# Reshaping a minibinder against a 5'-nucleotidase domain protein

The target is a 5'-nucleotidase C-terminal domain-containing protein from Eggerthella lenta, possibly a single domain of it. Its binding site combines glycine-rich loops, which expose backbone to a partner, with a short strand and helices bearing both polar and hydrophobic side chains.

Target sequence: MKSNKSETQIGDVVAHIERDLSREETVRYFADAFREYGGTDLCLMLPGGMADGQMHPYGISGKLYEGELHANELTVLLPNAGKPVPTLAPARISGEDLRAVLESGRTFERKDASREALAPFRYEVSGAEVDYDADRKVRSLKVNGVEVADEDVFTVTYFDGAVETSRLTDAAVSDVKPAPAFTACKAAR

Starting 64-residue minibinder: MSLEEIVAELSKGYVSKEAFEKKKRLLKEYNERRGELSEEERAQLDVAIKLQRAYDDGEEFLNQ

Here is the predicted structure of the unmutated complex.
Amino acid sequence: MKSNKSETQIGDVVAHIERDLSREETVRYFADAFREYGGTDLCLMLPGGMADGQMHPYGISGKLYEGELHANELTVLLPNAGKPVPTLAPARISGEDLRAVLESGRTFERKDASREALAPFRYEVSGAEVDYDADRKVRSLKVNGVEVADEDVFTVTYFDGAVETSRLTDAAVSDVKPAPAFTACKAAR
Amino acid sequence: MSLEEIVAELSKGYVSKEAFEKKKRLLKEYNERRGELSEEERAQLDVAIKLQRAYDDGEEFLNQ
Repeated sequence: MKSNKSETQIGDVVAHIERDLSREETVRYFADAFREYGGTDLCLMLPGGMADGQMHPYGISGKLYEGELHANELTVLLPNAGKPVPTLAPARISGEDLRAVLESGRTFERKDASREALAPFRYEVSGAEVDYDADRKVRSLKVNGVEVADEDVFTVTYFDGAVETSRLTDAAVSDVKPAPAFTACKAAR
Repeated sequence: MSLEEIVAELSKGYVSKEAFEKKKRLLKEYNERRGELSEEERAQLDVAIKLQRAYDDGEEFLNQ
């Protein structure tokens, strides 16, 4: 009896990518998709990568290229926080913390013996319009065309580990859920 | 090592440095002989190349 092993290993086609995307465009593509999936005001997403055979676990690892995107590519592209399954979480973030997160980015240590801090990884955000000045400070930050006040509160989707929990409220970590099948997220493209 | 095994390993989202470089060399060798592969092997090769590309993109980004 013939097995369907090759179909399982390749995975279903989950999207058609219209053209090669840059690193920034790729991270935004996923931020848009997961914002829609999460049903939140915002999604915060990091770029990620591979160094010395070690995948950086908190960001999108590669770029999207024109053509078909297969489900098994998501296991490599999506951040997993060092866990077997990528995990999305919902949370709340204040306008003050959103601005701070966008300005500071997220810093990680190298995973080799040096343990040196990497340069800050800068977020892409879906659901907000951000304008930076020359010093990478937020000059304007708007949600639905309205400038964000420090006391505003937004719902946000993020991959576990990508945003420091001190910036979040409402049990973001305790409500961690497995990442959805990609077919649920491709509607944003 | 078969293409099926390479795809399975690359799909885990983590590959040791040594295994990573070995798989890169194997994929180059398979690709040079693409015309000799079966339809199923060519499909597996194409997937493996795409997965390897994601790892290569990540390395390039982190080494900027």

All structures and binding effects described here come from computational prediction, not laboratory measurement. Each mutant is built on, and compared with, the best design so far, called the baseline. Residues belong to the binder unless identified as the target's.

## Helices 1 and 3 against the target's helices and loops

S11Y replaces a helix 1 serine that makes a backbone hydrogen bond to target T75. It seems to leave predicted affinity about intact, and the baseline stays. The tyrosine lies against target Q9, I10 and N72 and hydrogen bonds to the backbone of that glutamine. Other contacts disappear, including E4 with target Q9, so gains and losses may cancel.

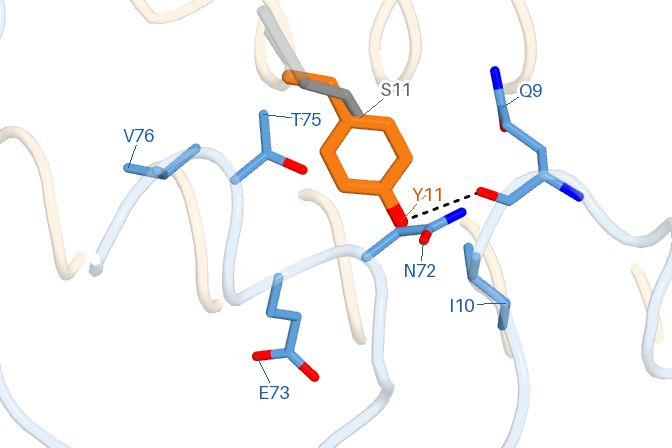
S11Y near target Q9, I10, N72 and T75, with the old side chain gray, the new one orange and target residues blue. Dashes in these pictures mark polar contacts in a single prediction; the text counts only contacts that most of the models share.

E40R and L51T come together in helix 3, where E40 grazes target S6 and L51 rests on target E73 and V76. Predicted binding goes down sharply, and the pair is dropped. The model finds no reliable placement for the binder. A short, beta-branched threonine may fit poorly in the leucine's place, but the two replacements cannot be judged separately.

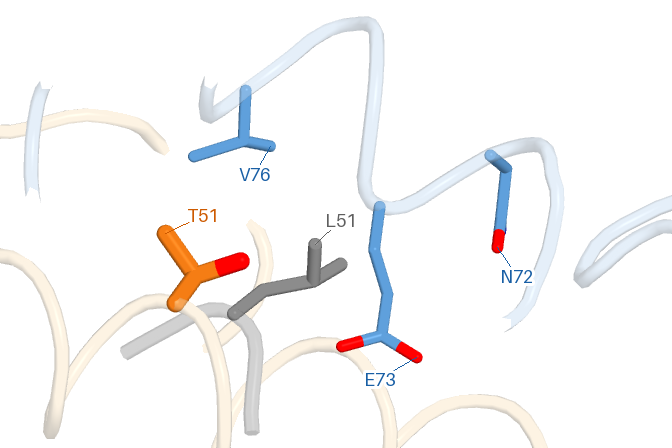
L51T beside target N72, E73 and V76.

D57Q alters an aspartate that nestles against target G62 and K63 and hydrogen bonds to target Y65 and the backbone of target K63. Its own backbone bonds to target R23. Modelled binding under D57Q is severely impaired, so the aspartate stays. No dependable bound structure emerges. Glutamine is longer and uncharged, and probably cannot reproduce the compact carboxylate's hydrogen bond geometry.

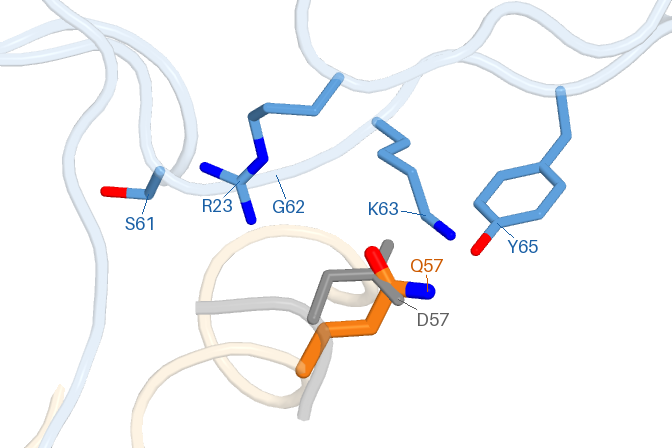
D57Q laid onto the earlier design's pose, among target R23, G62, K63 and Y65.

V7L enlarges a helix 1 valine that brushes target Q9 and N72. The V7L variant roughly keeps its predicted affinity and is not adopted. Leucine also reaches target I10, but only lightly, and G58 loses a backbone bond to target M50. The added carbon probably buries too little surface to matter.

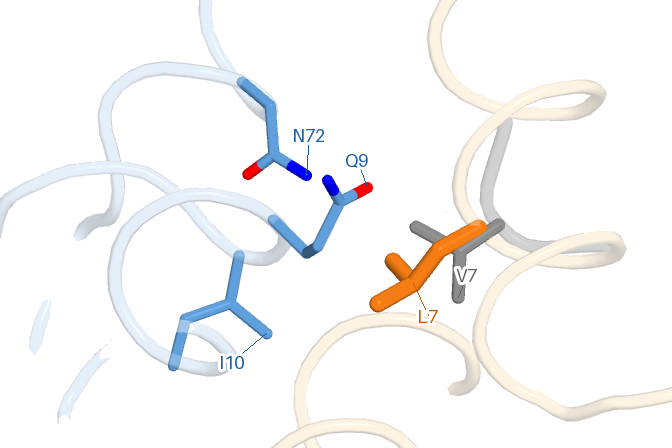
V7L near target Q9, I10 and N72.

A54G removes a methyl group from a helix 3 residue in faint contact with target S61, G62, V76 and L77. The change does not appreciably alter computed affinity, and the baseline keeps alanine. Glycine no longer reaches target L77, but the methyl apparently contributes little.

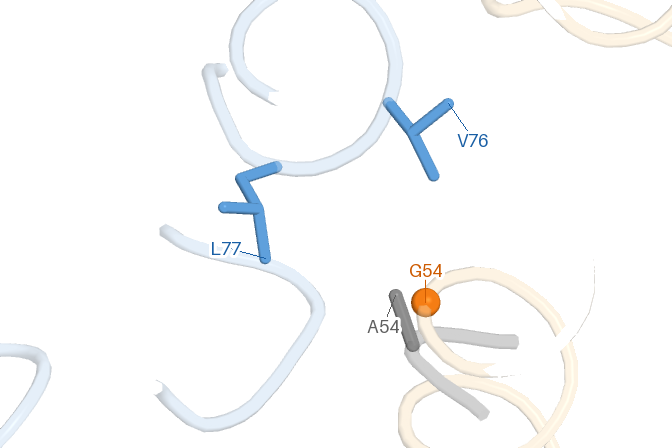
A54G beside target V76 and L77.

S11E puts an acid in place of the serine bonded to target T75. This variant's expected affinity about matches the baseline, which stands. Glutamate hydrogen bonds to target N72 instead, while G58 loses its backbone bond to target S61. Swapping one polar contact for another may bring little, since each competes with water.

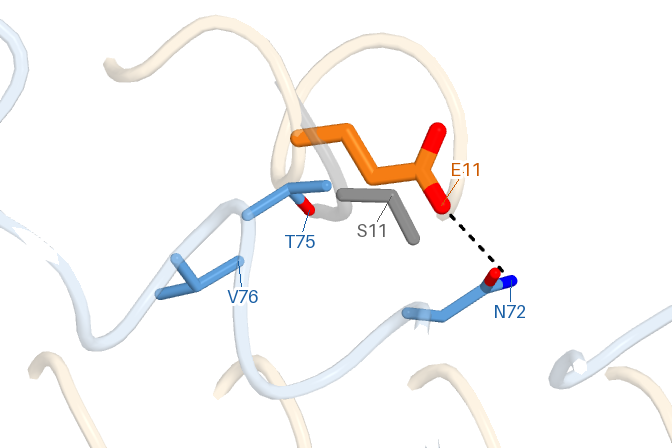
S11E near target N72, T75 and V76.

## Around the target's M50 loop

V15I changes a loop valine that skims target G53 and Q54, while Y55R replaces a helix 3 tyrosine lying on target M50 and V76. The pair seems to enhance predicted affinity and becomes the baseline.

I15 forms a backbone-to-backbone hydrogen bond with target G53, and R55 retains the contact with target M50. E59 also settles against that methionine and bonds to the backbone of target D52 and G53. Closer engagement of this loop plausibly outweighs the contacts lost elsewhere, though neither replacement can take sole credit.

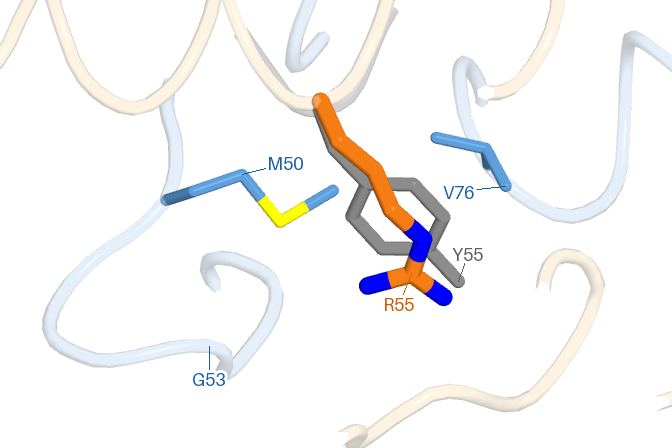
Y55R with target M50, G53 and V76.

F61D and L62W alter the end of helix 3. In the baseline, F61 lies against target R23, G62 and K63, and L62 against target G49, M50, A51 and F121. Here computed binding goes down steeply, and both replacements are discarded. The binder has no convincing docked position. Trading an aromatic ring for a charge may cost hydrophobic burial, tryptophan may crowd the loop, or both.

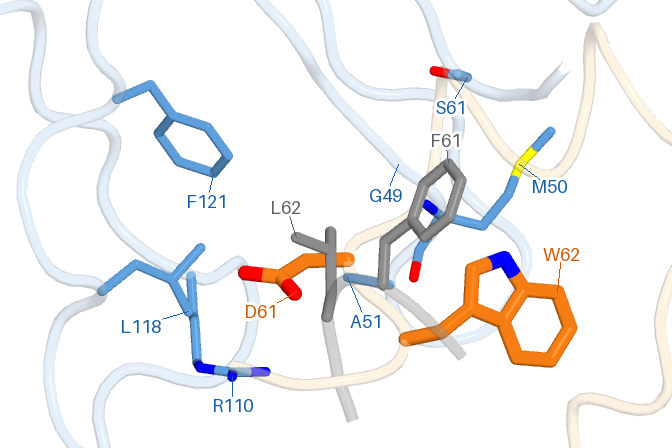
F61D and L62W laid onto the earlier design's pose, near target G49, M50, A51 and F121.

## Between the target's Y65 and E73

A54H places a polar ring where alanine only just reaches target S61, G62, V76 and L77. Predicted binding under A54H is improved, and it joins V15I and Y55R in the baseline.

Histidine fits against target Y65, E73 and L77, and hydrogen bonds to target E73 and the backbone of target K63. The predicted gain comes even though E59 loses its bonds to the target's loop. Alanine and glycine probably both leave a space empty, which histidine fills while satisfying nearby polar groups. A position that tolerates trimming can still reward a larger residue.

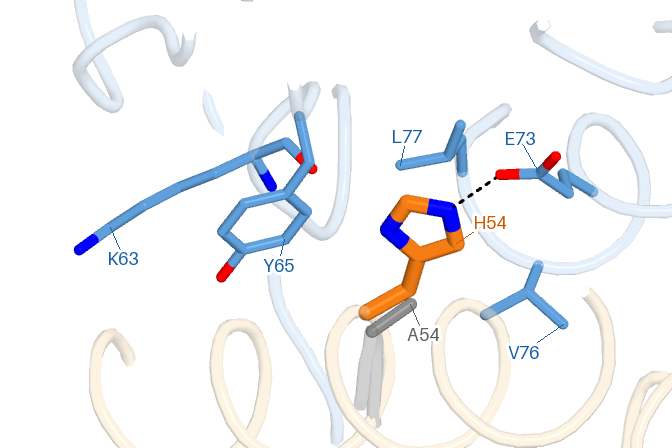
A54H among target K63, Y65, E73, V76 and L77.

## The binder's loop after helix 1

I15Q replaces the isoleucine whose backbone pairs with target G53. The I15Q variant loses much of its predicted affinity, so isoleucine remains. The binder shifts, Q15 makes no lasting contact, and Y14 leaves target G53. Valine and isoleucine are both hydrophobic and beta-branched, and may hold this loop in shape better than glutamine. Even a backbone contact can depend on the side chain.

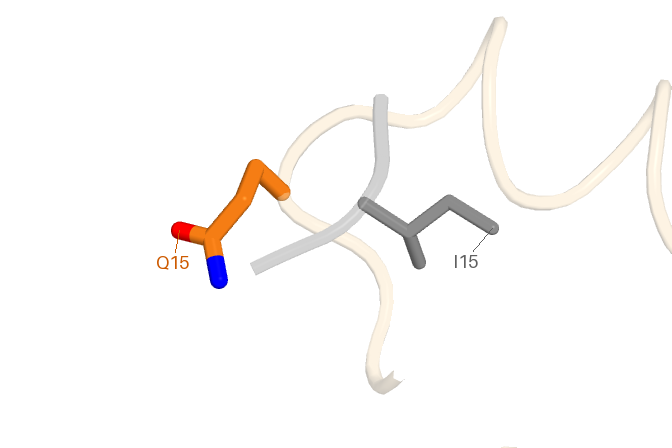
I15Q with the old binder laid onto the new pose and no target residue close enough to draw.

## Along the face of helix 3

H54M removes the ring bonded to target K63 and E73, while L62I reshapes the leucine on target G49, M50 and A51. Together they decrease computed affinity and are not kept. Methionine still touches target Y65, E73 and L77 but makes neither hydrogen bond. Isoleucine meets target G49 and F121, giving up target M50 and A51. Either loss could explain the result.

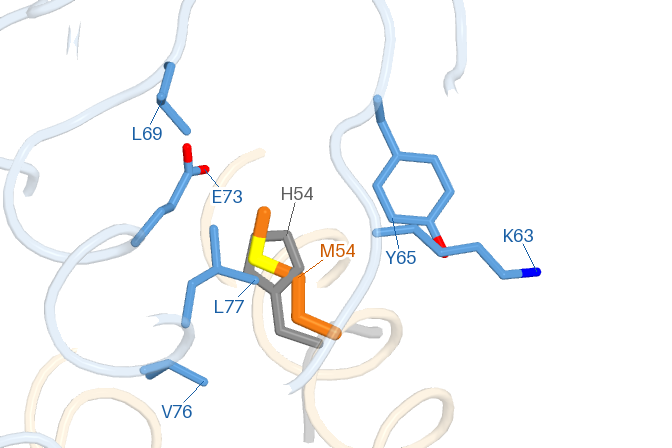
H54M among target K63, Y65, E73 and L77.

E4K reverses a helix 1 charge that hardly reaches target T8, and R53V shortens an arginine lying on target Y65. This variant's predicted affinity falls far below the baseline, which is retained. Its placement is too uncertain to read contacts from. Valine has less reach and a weaker preference for helices than arginine, but the charge reversal may also matter.

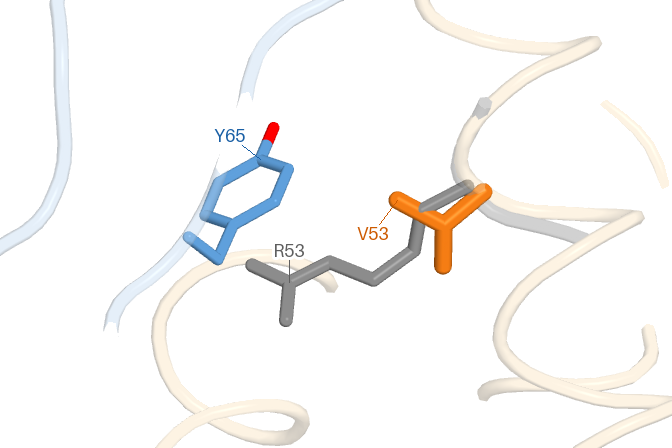
R53V beside target Y65.

L51Q and L62E make two leucines polar, the first resting on target E73 and the second on target G49, M50 and A51. The pair seems to diminish predicted affinity greatly and is set aside. No trustworthy complex results. A charge in the largely nonpolar surroundings of position 62 is a plausible cause, though it is not tested alone.

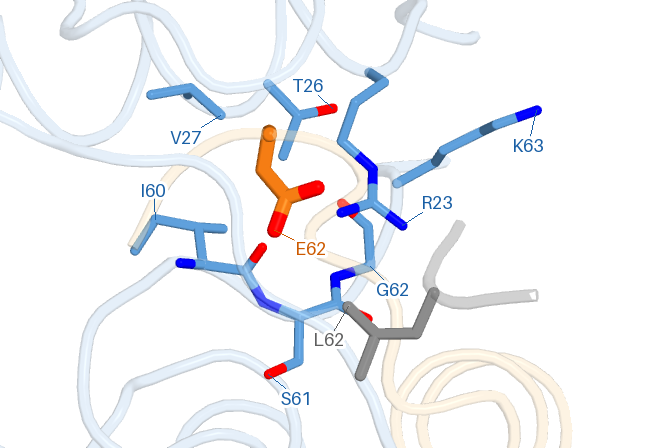
L62E laid onto the earlier design's pose, with target R23, T26, V27, S61 and K63.

L51A trims the leucine on target E73, and Q64E changes the terminal residue, which has no stable target contact. Expected binding goes down heavily, leaving the baseline unchanged. Again the binder cannot be placed reliably. Lost packing at position 51 is a reasonable guess, although the added charge cannot be excluded.

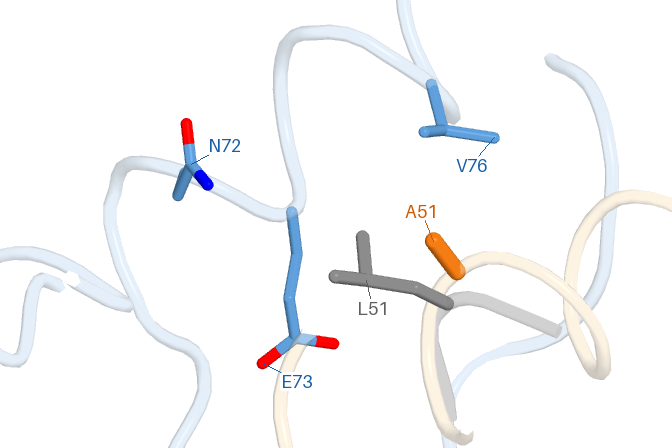
L51A near target N72, E73 and V76.

E40M changes a glutamate with no persistent target contact, while L51N puts a small amide in place of the leucine on target E73. Modelled binding under this pair is improved, and it becomes the baseline.

M40 still makes no lasting contact, whereas N51 hydrogen bonds to target N72 and sits against target E73 and V76. E4 and V7 also engage target Q9, and G13 pairs its backbone with target M55. Asparagine may offer a combination of reach and bonding geometry that threonine, glutamine and alanine lack. Each comes with a different second replacement, however, so this remains an inference.

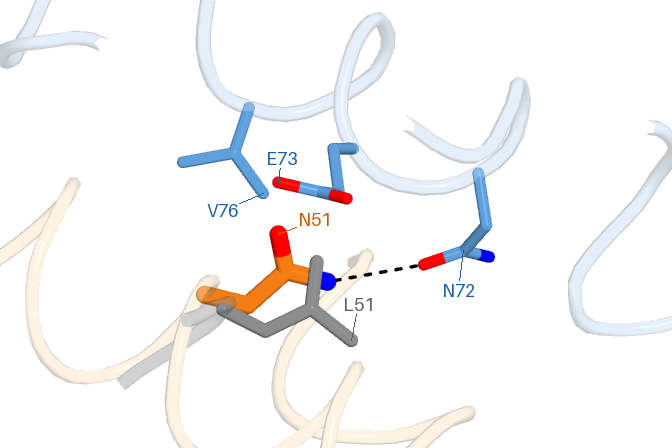
L51N beside target N72, E73 and V76.

## The whole interface

The best design carries V15I, E40M, L51N, A54H and Y55R. It is predicted to bind far better than the start, with a confidently modelled interface.

Final sequence: MSLEEIVAELSKGYISKEAFEKKKRLLKEYNERRGELSEMERAQLDVAIKNQRHRDDGEEFLNQ

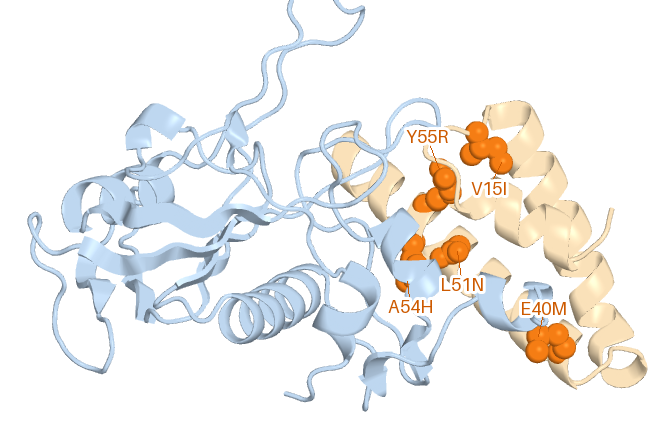
The final complex, with the target pale blue, the binder pale orange and side chains that differ from the start as orange spheres.

The predictions favor an interface carried by helix 3 and supported by the loop after helix 1. Single replacements give the clearest evidence: a short acid at 57 for target K63 and Y65, a hydrogen-bonding ring at 54 for target K63 and E73, and a branched hydrophobic residue at 15, whose backbone meets target G53.

Paired replacements more tentatively favor asparagine at 51 alongside methionine at 40, arginines at 53 and 55 against target Y65 and M50, and phenylalanine and leucine at 61 and 62 near target F121. The replacements tried at 7 and 11 make little predicted difference.

The predictions argue against glutamine at 15 or 57 and, less certainly, against acids at 61 or 62, reshaping L62, shortening R53, or placing alanine, threonine or glutamine at 51. Overall, they favor side chains that both fill the available space and meet the target's nearby hydrogen-bonding groups.